# Nanobody designs against an RsbRD N-terminal domain protein

The target is the RsbT co-antagonist protein RsbRD N-terminal domain-containing protein from Verrucomicrobiota.

Target sequence: MNRKSLDQILGRMEHHLECWKQFNDYMSLARTKKYGPEDETQFLEIKCVLTQELELILAQLDNVPISREEVHTLIAAIPSIRYLSELNEGNLKTLENQWHKMFMNWQAVLGQLKVRREEQEGQNFLGRIFGTKAKPVDK

Starting nanobody, numbered sequentially rather than by an antibody scheme: QVQLVESGGGLVQPGGSLRLSCAASRSLLSILRMGWYRQAPGKERESVASHRKLGPPKYADSVKGRFTISRDNAKNTVYLQMNSLKPEDTAVYYCTTKSIRSYPDSWGQGTQVTVSS

Computed backbone of the complex, before any changes:
Amino acid sequence: MNRKSLDQILGRMEHHLECWKQFNDYMSLARTKKYGPEDETQFLEIKCVLTQELELILAQLDNVPISREEVHTLIAAIPSIRYLSELNEGNLKTLENQWHKMFMNWQAVLGQLKVRREEQEGQNFLGRIFGTKAKPVDK
Amino acid sequence: QVQLVESGGGLVQPGGSLRLSCAASRSLLSILRMGWYRQAPGKERESVASHRKLGPPKYADSVKGRFTISRDNAKNTVYLQMNSLKPEDTAVYYCTTKSIRSYPDSWGQGTQVTVSS
């Protein structure tokens, strides 16, 4: 993957993770029972974006340790914030655990992509300044 | 794409205060995260403060307790209140947004903050 494509997918992945964080914020909001129609509209928008972005990411990356079915199952299990707010504690915790596992897997993908970019930057930076010597990538 | 316009920069003495504003061309309700970065001459751009729609704000250690980020959704504006300013805070300050529907992130043109006697 060239540098431009790697930077693009890194930005996409960071955006995707922020959308998953906001999804979790709505799960937390459901526990408070203090939500309204605007929150439901935004929750639906997040689910749509997550679904669309999943396909873009899977088209750009091979060997992603997150299954399409796992993502679709989690999203489909939560049709609304109200549905979530009416679940018993056991079922709610099950969904929160599924989200946490999903989020940690996405974080691992992001971490691997960042390591790959640092390796490319280290090679390019040292090549420009010190010829072919390689040194640790800066932050 | 969201257009961002920063204002409120200027020259201030050490210990003084400034309030930066960032006006967005579109509703902040579709924005996942708003943030402030800064870049001093010869240094890399660094995150200063960020604010998720529903989460608590986050700050760089160097500004905690002195800077406060806030948002006014009715005005589509994000603010950075900067108190107890130090010469080390001298930089160009940039507003940035992460939108639900778009990549890449939007950035403003920057506003200069100079803390000097």
């Amino acid at each position: 993957m060239n540098r431009k494509s790697l930077d693009q997918i890194l930005g996409r992945m960071e955006h995707h993770l922020e959308c998953w964080k906001q999804f979790n914020d709505y799960m937390s909001l459901a526990r408070t029972k203090k939500y309204g129609p605007e929150d439901e509209t935004q929750f639906l928008e997040i689910k749509c974006v997550l679904t669309q972005e999943l396909e873009l990411i899977l088209a750009q990356l091979d060997n992603v340790p997150i299954s399409r079915e796992e993502v679709h199952t989690l999203i489909a299990a939560i049709p609304s914030i109200r549905y979530l707010s009416e679940l018993n504690e056991g079922n709610l915790k099950t969904l929160e655990n599924q989200w946490h596992k999903m989020f940690m897997n996405w974080q691992a993908v992001l971490g691997q992509l960042k390591v790959r970019r640092e390796e490319q930057e280290g090679q390019n930076f040292l090549g420009r300044i010190f010829g072919t010597k390689a040194k640790p990538v800066d932050k | 794409q969201v257009q961002l316009v920063e204002s409120g920069g200027g020259l201030v003495q050490p210990g003084g205060s400034l309030r930066l504003s960032c006006a967005a061309s579109r509703s902040l309700l579709s924005i996942l995260r708003m943030g402030w970065y800064r870049q001093a001459p010869g240094k890399e751009r660094e995150s200063v403060a960020s604010h998720r729609k529903l989460g608590p704000p986050k700050y760089a250690d160097s500004v905690k307790g002195r800077f406060t980020i806030s948002r006014d959704n009715a005005k589509n504006t994000v603010y950075l209140q900067m108190n107890s300013l130090k010469p080390e805070d001298t930089a160009v300050y940039y507003c940035t947004t992460k939108s639900i529907r778009s990549y890449p992130d939007s950035w403003g043109q920057g506003t200069q903050v100079t803390v000097s006697s």

All structures and binding effects here are computed predictions, and experiments might show otherwise.

## Design 1: L32D, R33K, I100A

Binder Leu32 rests against target His15 and Gln22, and binder Arg33 pairs with target Glu18 near Lys21. Binder Ile100 meets target Glu45, Ile46 and Val49, with a backbone hydrogen bond to His15. The call for these swaps: predicted binding is down, and the starting design remains the incumbent. No reliable pose emerges. Losing hydrophobic bulk at 32 and 100 may be the cost.

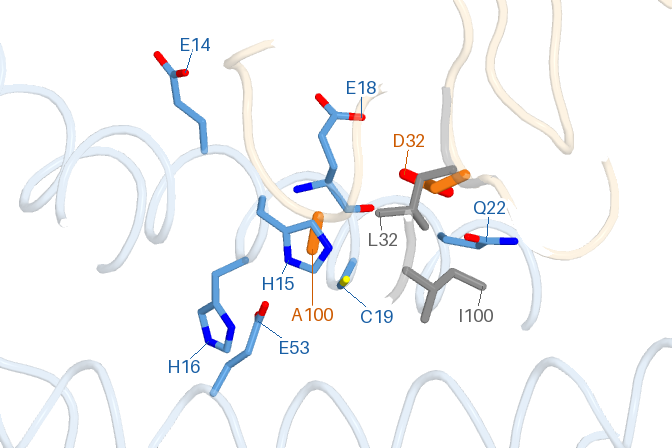
I100A and L32D are laid onto the incumbent's pose, with old side chains gray, new ones orange and target residues, including His15, Glu18 and Gln22, blue. In every panel, a dashed line is a polar contact in that particular model; a bond that most other predictions lack is treated as absent in the text.

## Design 2: L29P, K98D

Binder Leu29 touches target Glu38 and hydrogen-bonds through its backbone to Gln42, while binder Lys98 lies along target His15 and Glu18. Modelled binding is diminished by the pair, which is dropped. The complex is uncertain, but aspartate could repel target Glu18, and proline could constrain CDR1.

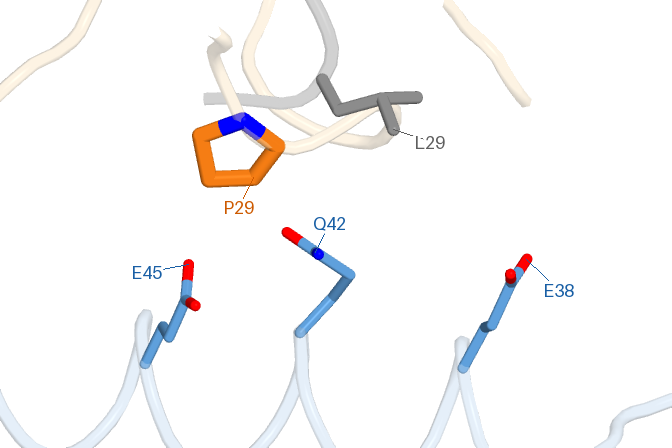
L29P is shown with target Glu38, Gln42 and Glu45.

## Design 3: R52Y, K53R, Y103L

Binder Arg52 forms a salt bridge with target Asp25. Binder Lys53 grazes target Gln22, Tyr26 and Gln42, and binder Tyr103 covers target Gly11. Predicted affinity decreases relative to the incumbent, which stays. No dependable structure explains this, though tyrosine cannot keep the salt bridge.

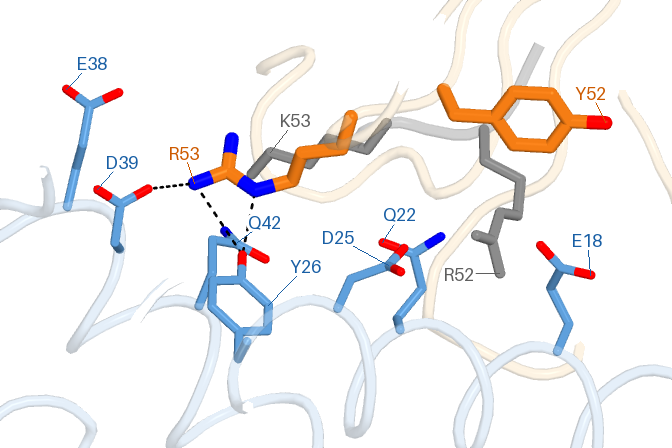
K53R and R52Y are shown with target Asp25, Tyr26 and Gln42.

## Design 4: L29S, R33V

Binder Leu29 contacts target Glu38 and Gln42. Binder Arg33 bridges to target Glu18 but also sits near positively charged Lys21. After these swaps, the binder is predicted to bind tighter, and this design becomes the incumbent.

Ser29 only brushes the old partners, Val33 packs against target Glu18, and binder Leu32 gains a backbone hydrogen bond to target Gln22. Relief from charge repulsion may outweigh the lost salt bridge, although neither swap is tested alone.

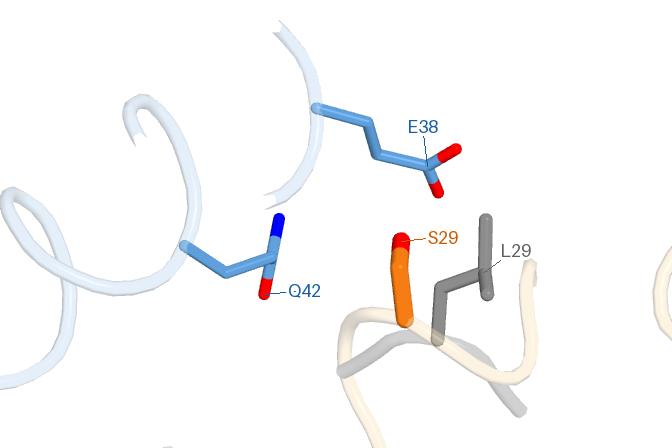
L29S is shown with target Glu38 and Gln42.

## Design 5: Y103P

In the new incumbent, Tyr103 of CDR3 has no consistent target contact. With proline there, the binder's hold is expected to loosen sharply, so tyrosine stays. The variant cannot be placed reliably, and contacts do not explain the loss. Proline may distort the loop.

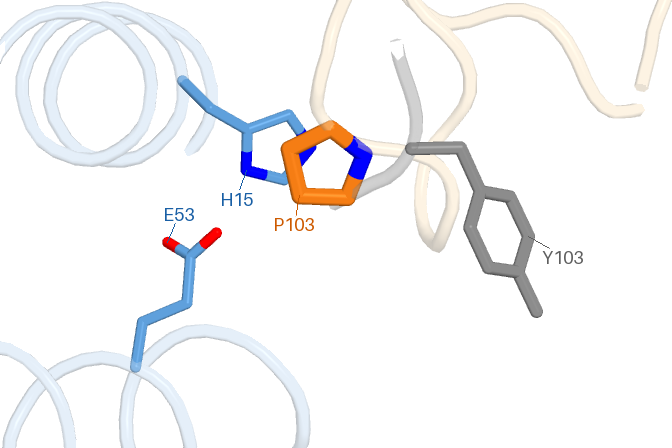
Y103P is shown with target His15 and Glu53.

## Design 6: L32R, R52K

Binder Leu32 lies against target Glu18 and Gln22. Binder Arg52 now bridges target Glu18 and Asp25 while touching Lys21. The call for this pair: predicted binding is far down, and neither swap is kept. The pose is unresolved. Arginine may fit poorly in leucine's space, and lysine lacks the broad guanidinium group that can span neighboring carboxylates.

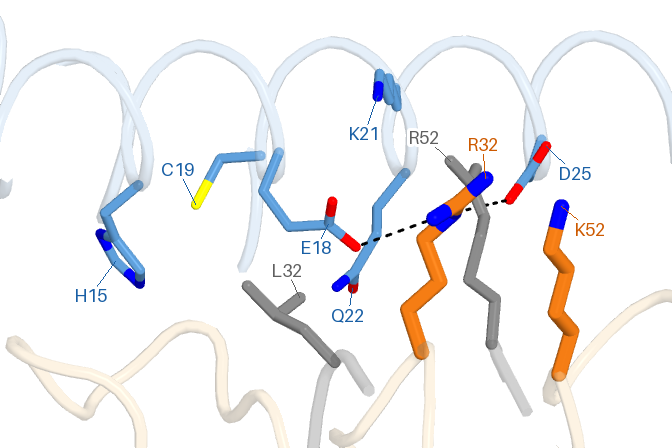
L32R and R52K are shown with target Glu18, Lys21, Gln22 and Asp25.

## Design 7: L54V

This design examines Leu54 in CDR2, which leans on target Asp25 and Tyr26. Computed binding is greatly diminished by the swap, so leucine stays. No credible complex results. Valine is also hydrophobic, but its shorter, beta-branched side chain may fit this helical surface less well.

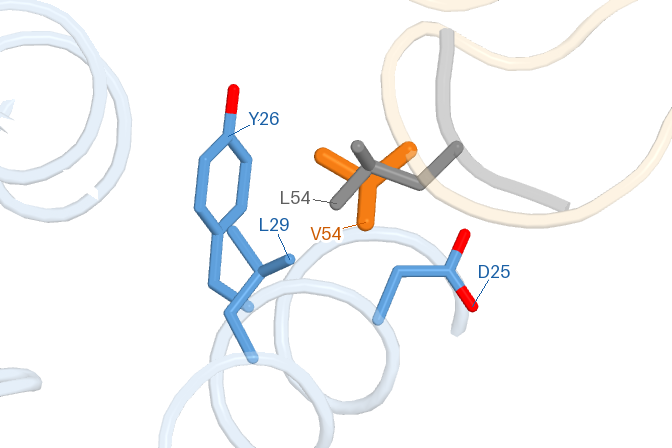
L54V is shown with target Asp25, Tyr26 and Leu29.

## Design 8: R101H, S102V

Binder Arg101 forms a salt bridge with target Glu45, and binder Ser102 skims target His15. Following these swaps, predicted affinity decreases, and the incumbent stands. New contacts cannot be assigned. An uncompensated loss of the Glu45 interaction could be responsible, as could valine's effect on the loop.

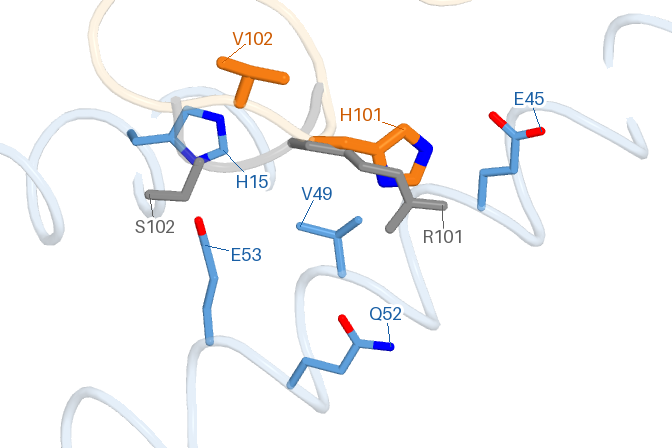
R101H and S102V are shown with target His15, Glu45 and Val49.

## Design 9: K98Y, R101T, S102N

In CDR3, Lys98 lines target His15 and Glu18, Arg101 pairs with target Glu45, and Ser102 just reaches target His15. After these swaps, the binder is expected to bind much more loosely, and all are discarded. The geometry is uncertain, but removing positive charges beside target glutamates plausibly hurts.

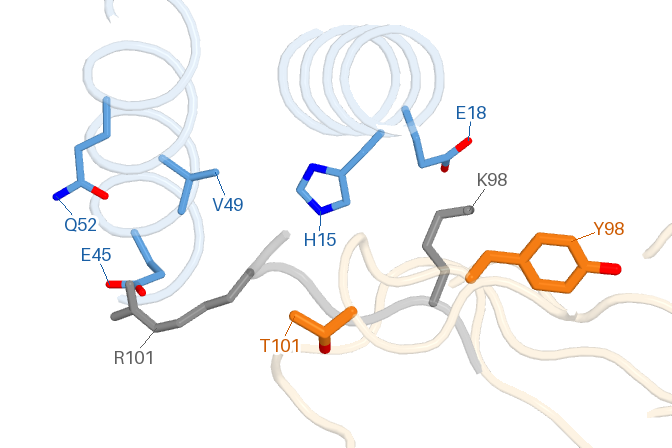
K98Y and R101T are laid onto the incumbent's pose near target His15, Glu18 and Glu45.

## Design 10: R52K, K98N, S102N

Binder Arg52 pairs with target Glu18 and Asp25. Binder Lys98 contacts target Glu18 and His15, which binder Ser102 also grazes. With these swaps present, the modelled hold loosens greatly, and the incumbent stays. No trustworthy pose is found. Changing both basic side chains around target Glu18 may undermine that patch.

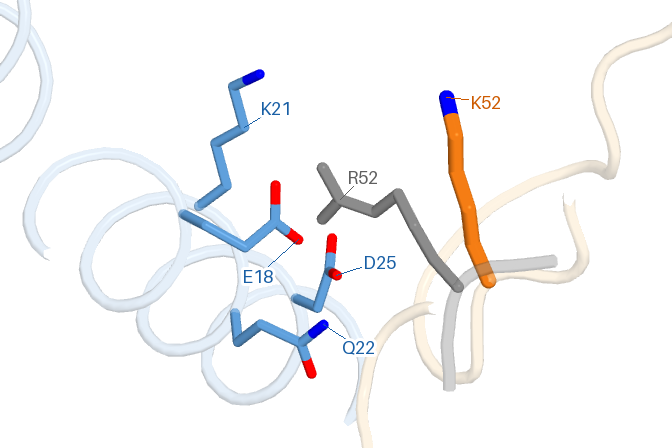
R52K is laid onto the incumbent's pose near target Glu18, Lys21 and Asp25.

## Design 11: L32F

Binder Leu32 nestles against target Glu18 and Gln22, hydrogen-bonding to the latter through its backbone. The call for L32F: computed binding is down, and leucine is retained. The binder finds no clear placement. Since phenylalanine is also hydrophobic, size and shape probably matter here.

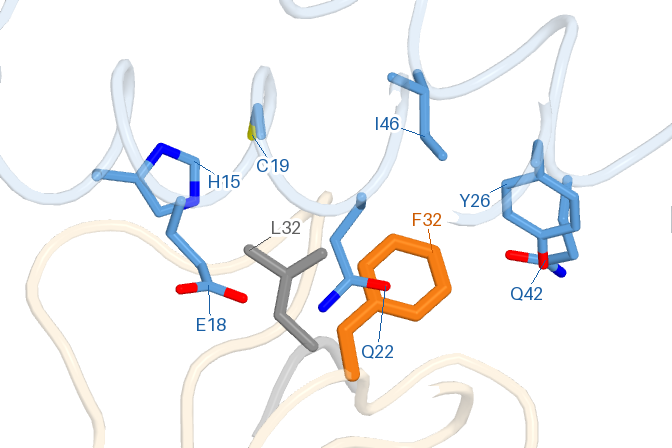
L32F is shown with target His15, Glu18, Cys19 and Gln22.

## Design 12: S30Q, S99E, R101H

Binder Ser30 has no stable contact, the backbone of binder Ser99 hydrogen-bonds to target His15, and binder Arg101 pairs with target Glu45. Predicted binding is enhanced by these swaps, and all pass into the incumbent.

Gln30 hydrogen-bonds to target Glu45, Glu99 keeps the backbone bond, and His101 settles against target Val49. Binder Leu54 also reaches the target's Leu29. Gln30 may compensate for the lost salt bridge, which would fit the different result in design 8, but the contributions cannot be separated.

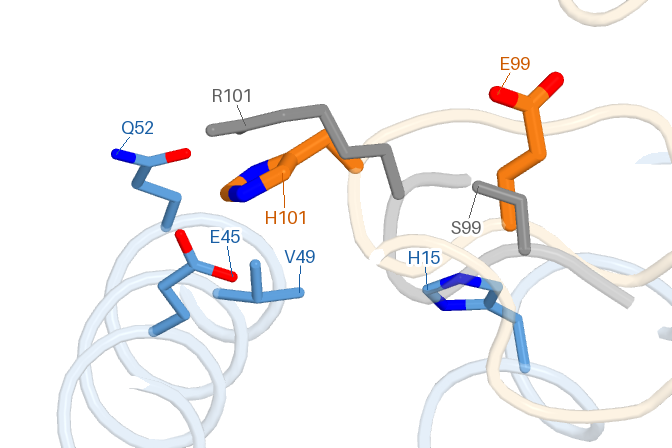
R101H and S99E are shown with target His15, Glu45 and Val49.

## Design 13: L32D, K98H, Y103S

Binder Leu32 and Lys98 both touch target His15 and Glu18, the leucine also meeting Gln22. Binder Tyr103 covers target Gly11. Against the incumbent, predicted affinity decreases steeply, so nothing carries forward. No convincing pose remains. Aspartate near target Glu18 and reduced bulk at 103 are both plausible penalties.

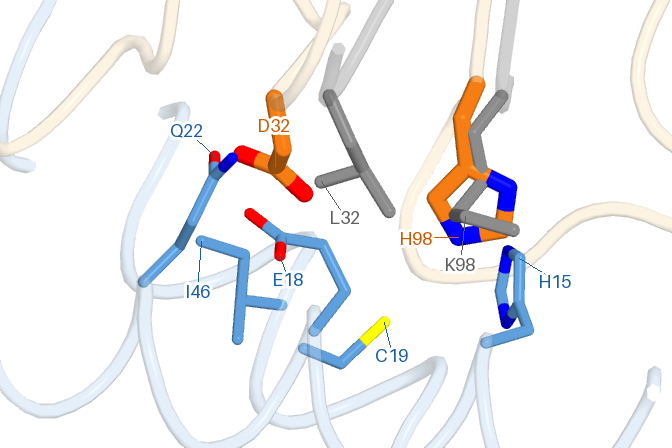
L32D and K98H are laid onto the incumbent's pose near target His15, Glu18 and Gln22.

## Design 14: S29L, Y103P

Binder Ser29 brushes target Gln42, and binder Tyr103 sits over target Gly11. After these swaps, the binder is predicted to bind more loosely, and the incumbent stands.

The restored leucine only grazes target Glu38 and Gln42, while Pro103 contacts target His15 instead of Gly11. Given design 5, proline is the likelier cause.

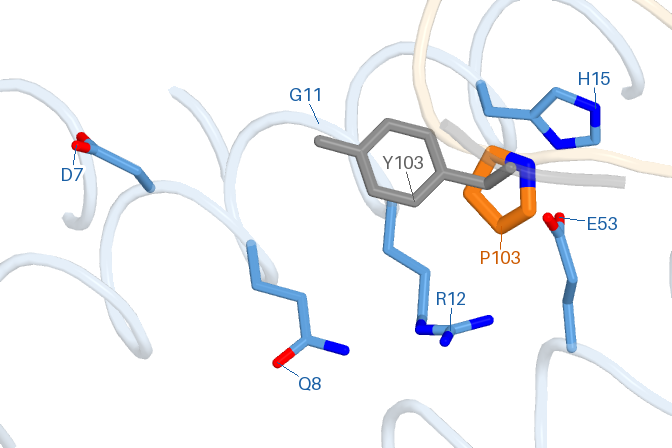
Y103P is shown with target Gly11, Arg12 and His15.

## Design 15: K53R

Lys53 in CDR2 now hydrogen-bonds to target Gln42. Provided K53R is present, the binder's hold is expected to tighten, making this the new incumbent.

Arg53 hydrogen-bonds to target Tyr26 while lying against Gln42. The charge is unchanged, so arginine's reach and extra hydrogen-bond donors probably explain the gain. In design 3, the accompanying swaps or the earlier background may have masked this benefit.

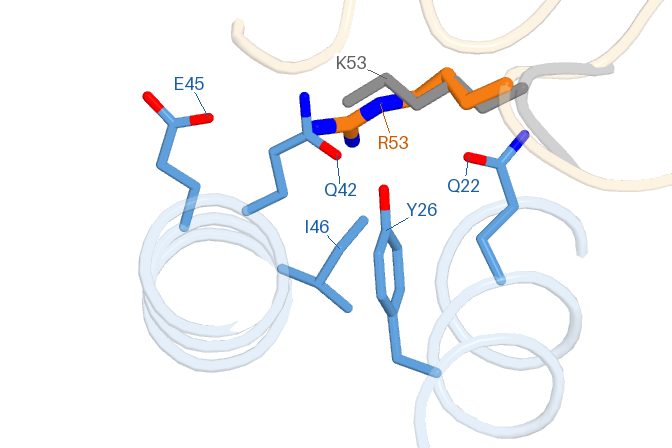
K53R is shown with target Gln22, Tyr26 and Gln42.

## Design 16: L54V, K58E

Binder Leu54 covers target Asp25, Tyr26 and Leu29, while binder Lys58 has no lasting contact. The call for this pair: predicted binding is down, and both are dropped.

Val54 keeps the same neighbors, and binder Glu58 and Arg52 gain salt bridges to target Lys21 and Asp25, respectively. However, binder Arg53 loses its bond to target Tyr26, and binder His101 leaves target Val49. As in design 7, valine may fit less snugly, at a cost the new bridges do not repay.

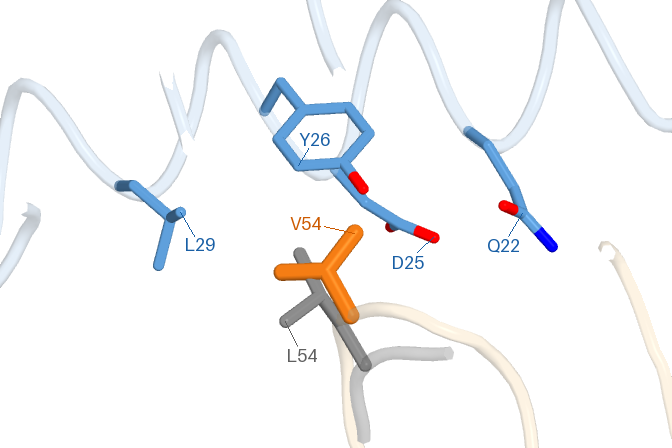
L54V is shown with target Gln22, Asp25, Tyr26 and Leu29.

## Design 17: V33T, Y103S

Binder Val33 touches target Glu18, and binder Tyr103 spans target Gly11 and Arg12. Modelled binding is greatly diminished by these swaps, and the incumbent stays.

Thr33 still meets target Glu18, but Ser103 makes no steady contact and the pose shifts. Binder Arg53 gains target Gln22 but loses its Tyr26 bond, while binder His101 and Arg52 move off target Val49 and Lys21, respectively. The tyrosine ring may brace the pose where glycine leaves the helix exposed, though V33T could also contribute.

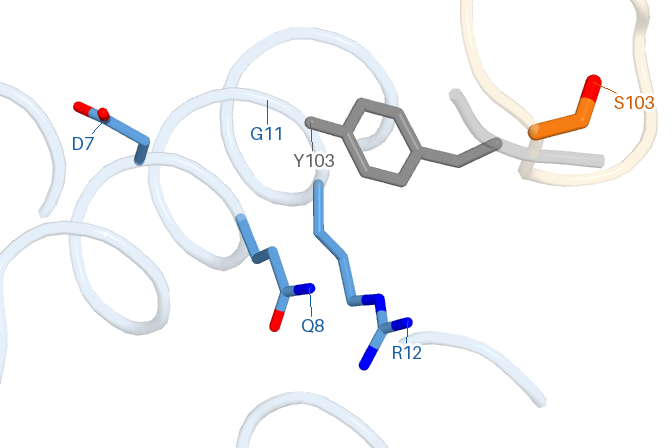
Y103S is shown with target Asp7, Gln8, Gly11 and Arg12.

## Design 18: L32F

Binder Leu32 is now surrounded by target His15, Glu18, Cys19 and Gln22. Following L32F, predicted affinity decreases sharply relative to the incumbent, and leucine stays. No reliable pose is obtained. As in design 11, the rigid ring is probably too bulky for this site.

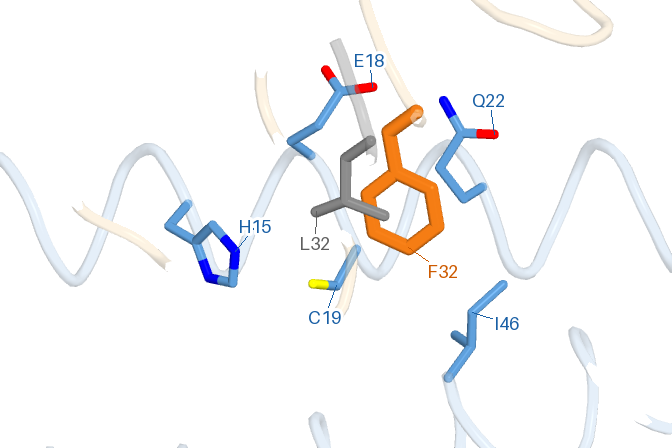
L32F is shown with target His15, Glu18, Cys19 and Gln22.

## The final design and what the target wants

The best design is design 15, carrying L29S, S30Q, R33V, K53R, S99E and R101H. It is predicted to bind far better than the start, with moderate confidence in the modelled interface.

Final sequence: QVQLVESGGGLVQPGGSLRLSCAASRSLSQILVMGWYRQAPGKERESVASHRRLGPPKYADSVKGRFTISRDNAKNTVYLQMNSLKPEDTAVYYCTTKEIHSYPDSWGQGTQVTVSS

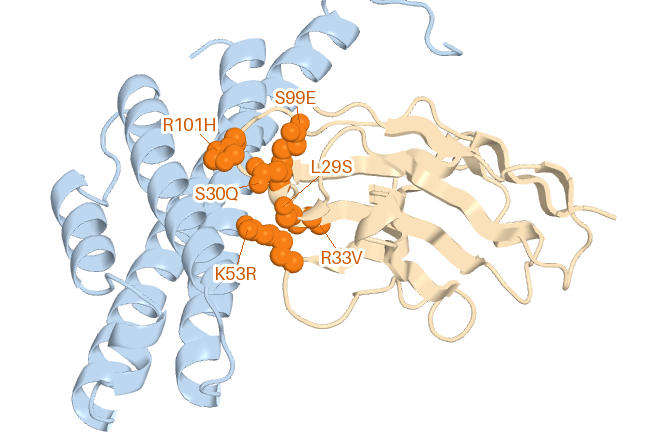
The final complex shows the target in pale blue and the binder in pale orange, with side chains that differ from the start as orange spheres.

The predictions favor close packing along the target helix bearing His15, Glu18, Cys19 and Gln22. On the binder, that means leucine at 32, small nonpolar valine at 33 and lysine's long chain at 98, though 33 and 98 are only changed alongside other positions. In CDR2, they favor arginine at 52 to pair with target Glu18, arginine at 53 to hydrogen-bond to target Tyr26, and leucine at 54 over target Asp25, Tyr26 and Leu29.

In CDR3, the favored arrangement has the backbone of 99 bonded to target His15, hydrophobic Ile100 against target Glu45 and Ile46, and aromatic Tyr103 over target Gly11 and Arg12. Binder His101, beside target Val49, is supported only together with binder Gln30 and Glu99, and the Gln30 hydrogen bond does not persist in the final model.

The predictions argue against phenylalanine at binder position 32, valine at 54 and proline at 103. Combined swaps also cast doubt on charge at 32 and smaller side chains at 103. Added salt bridges do not guarantee tighter predicted binding when packing is lost elsewhere.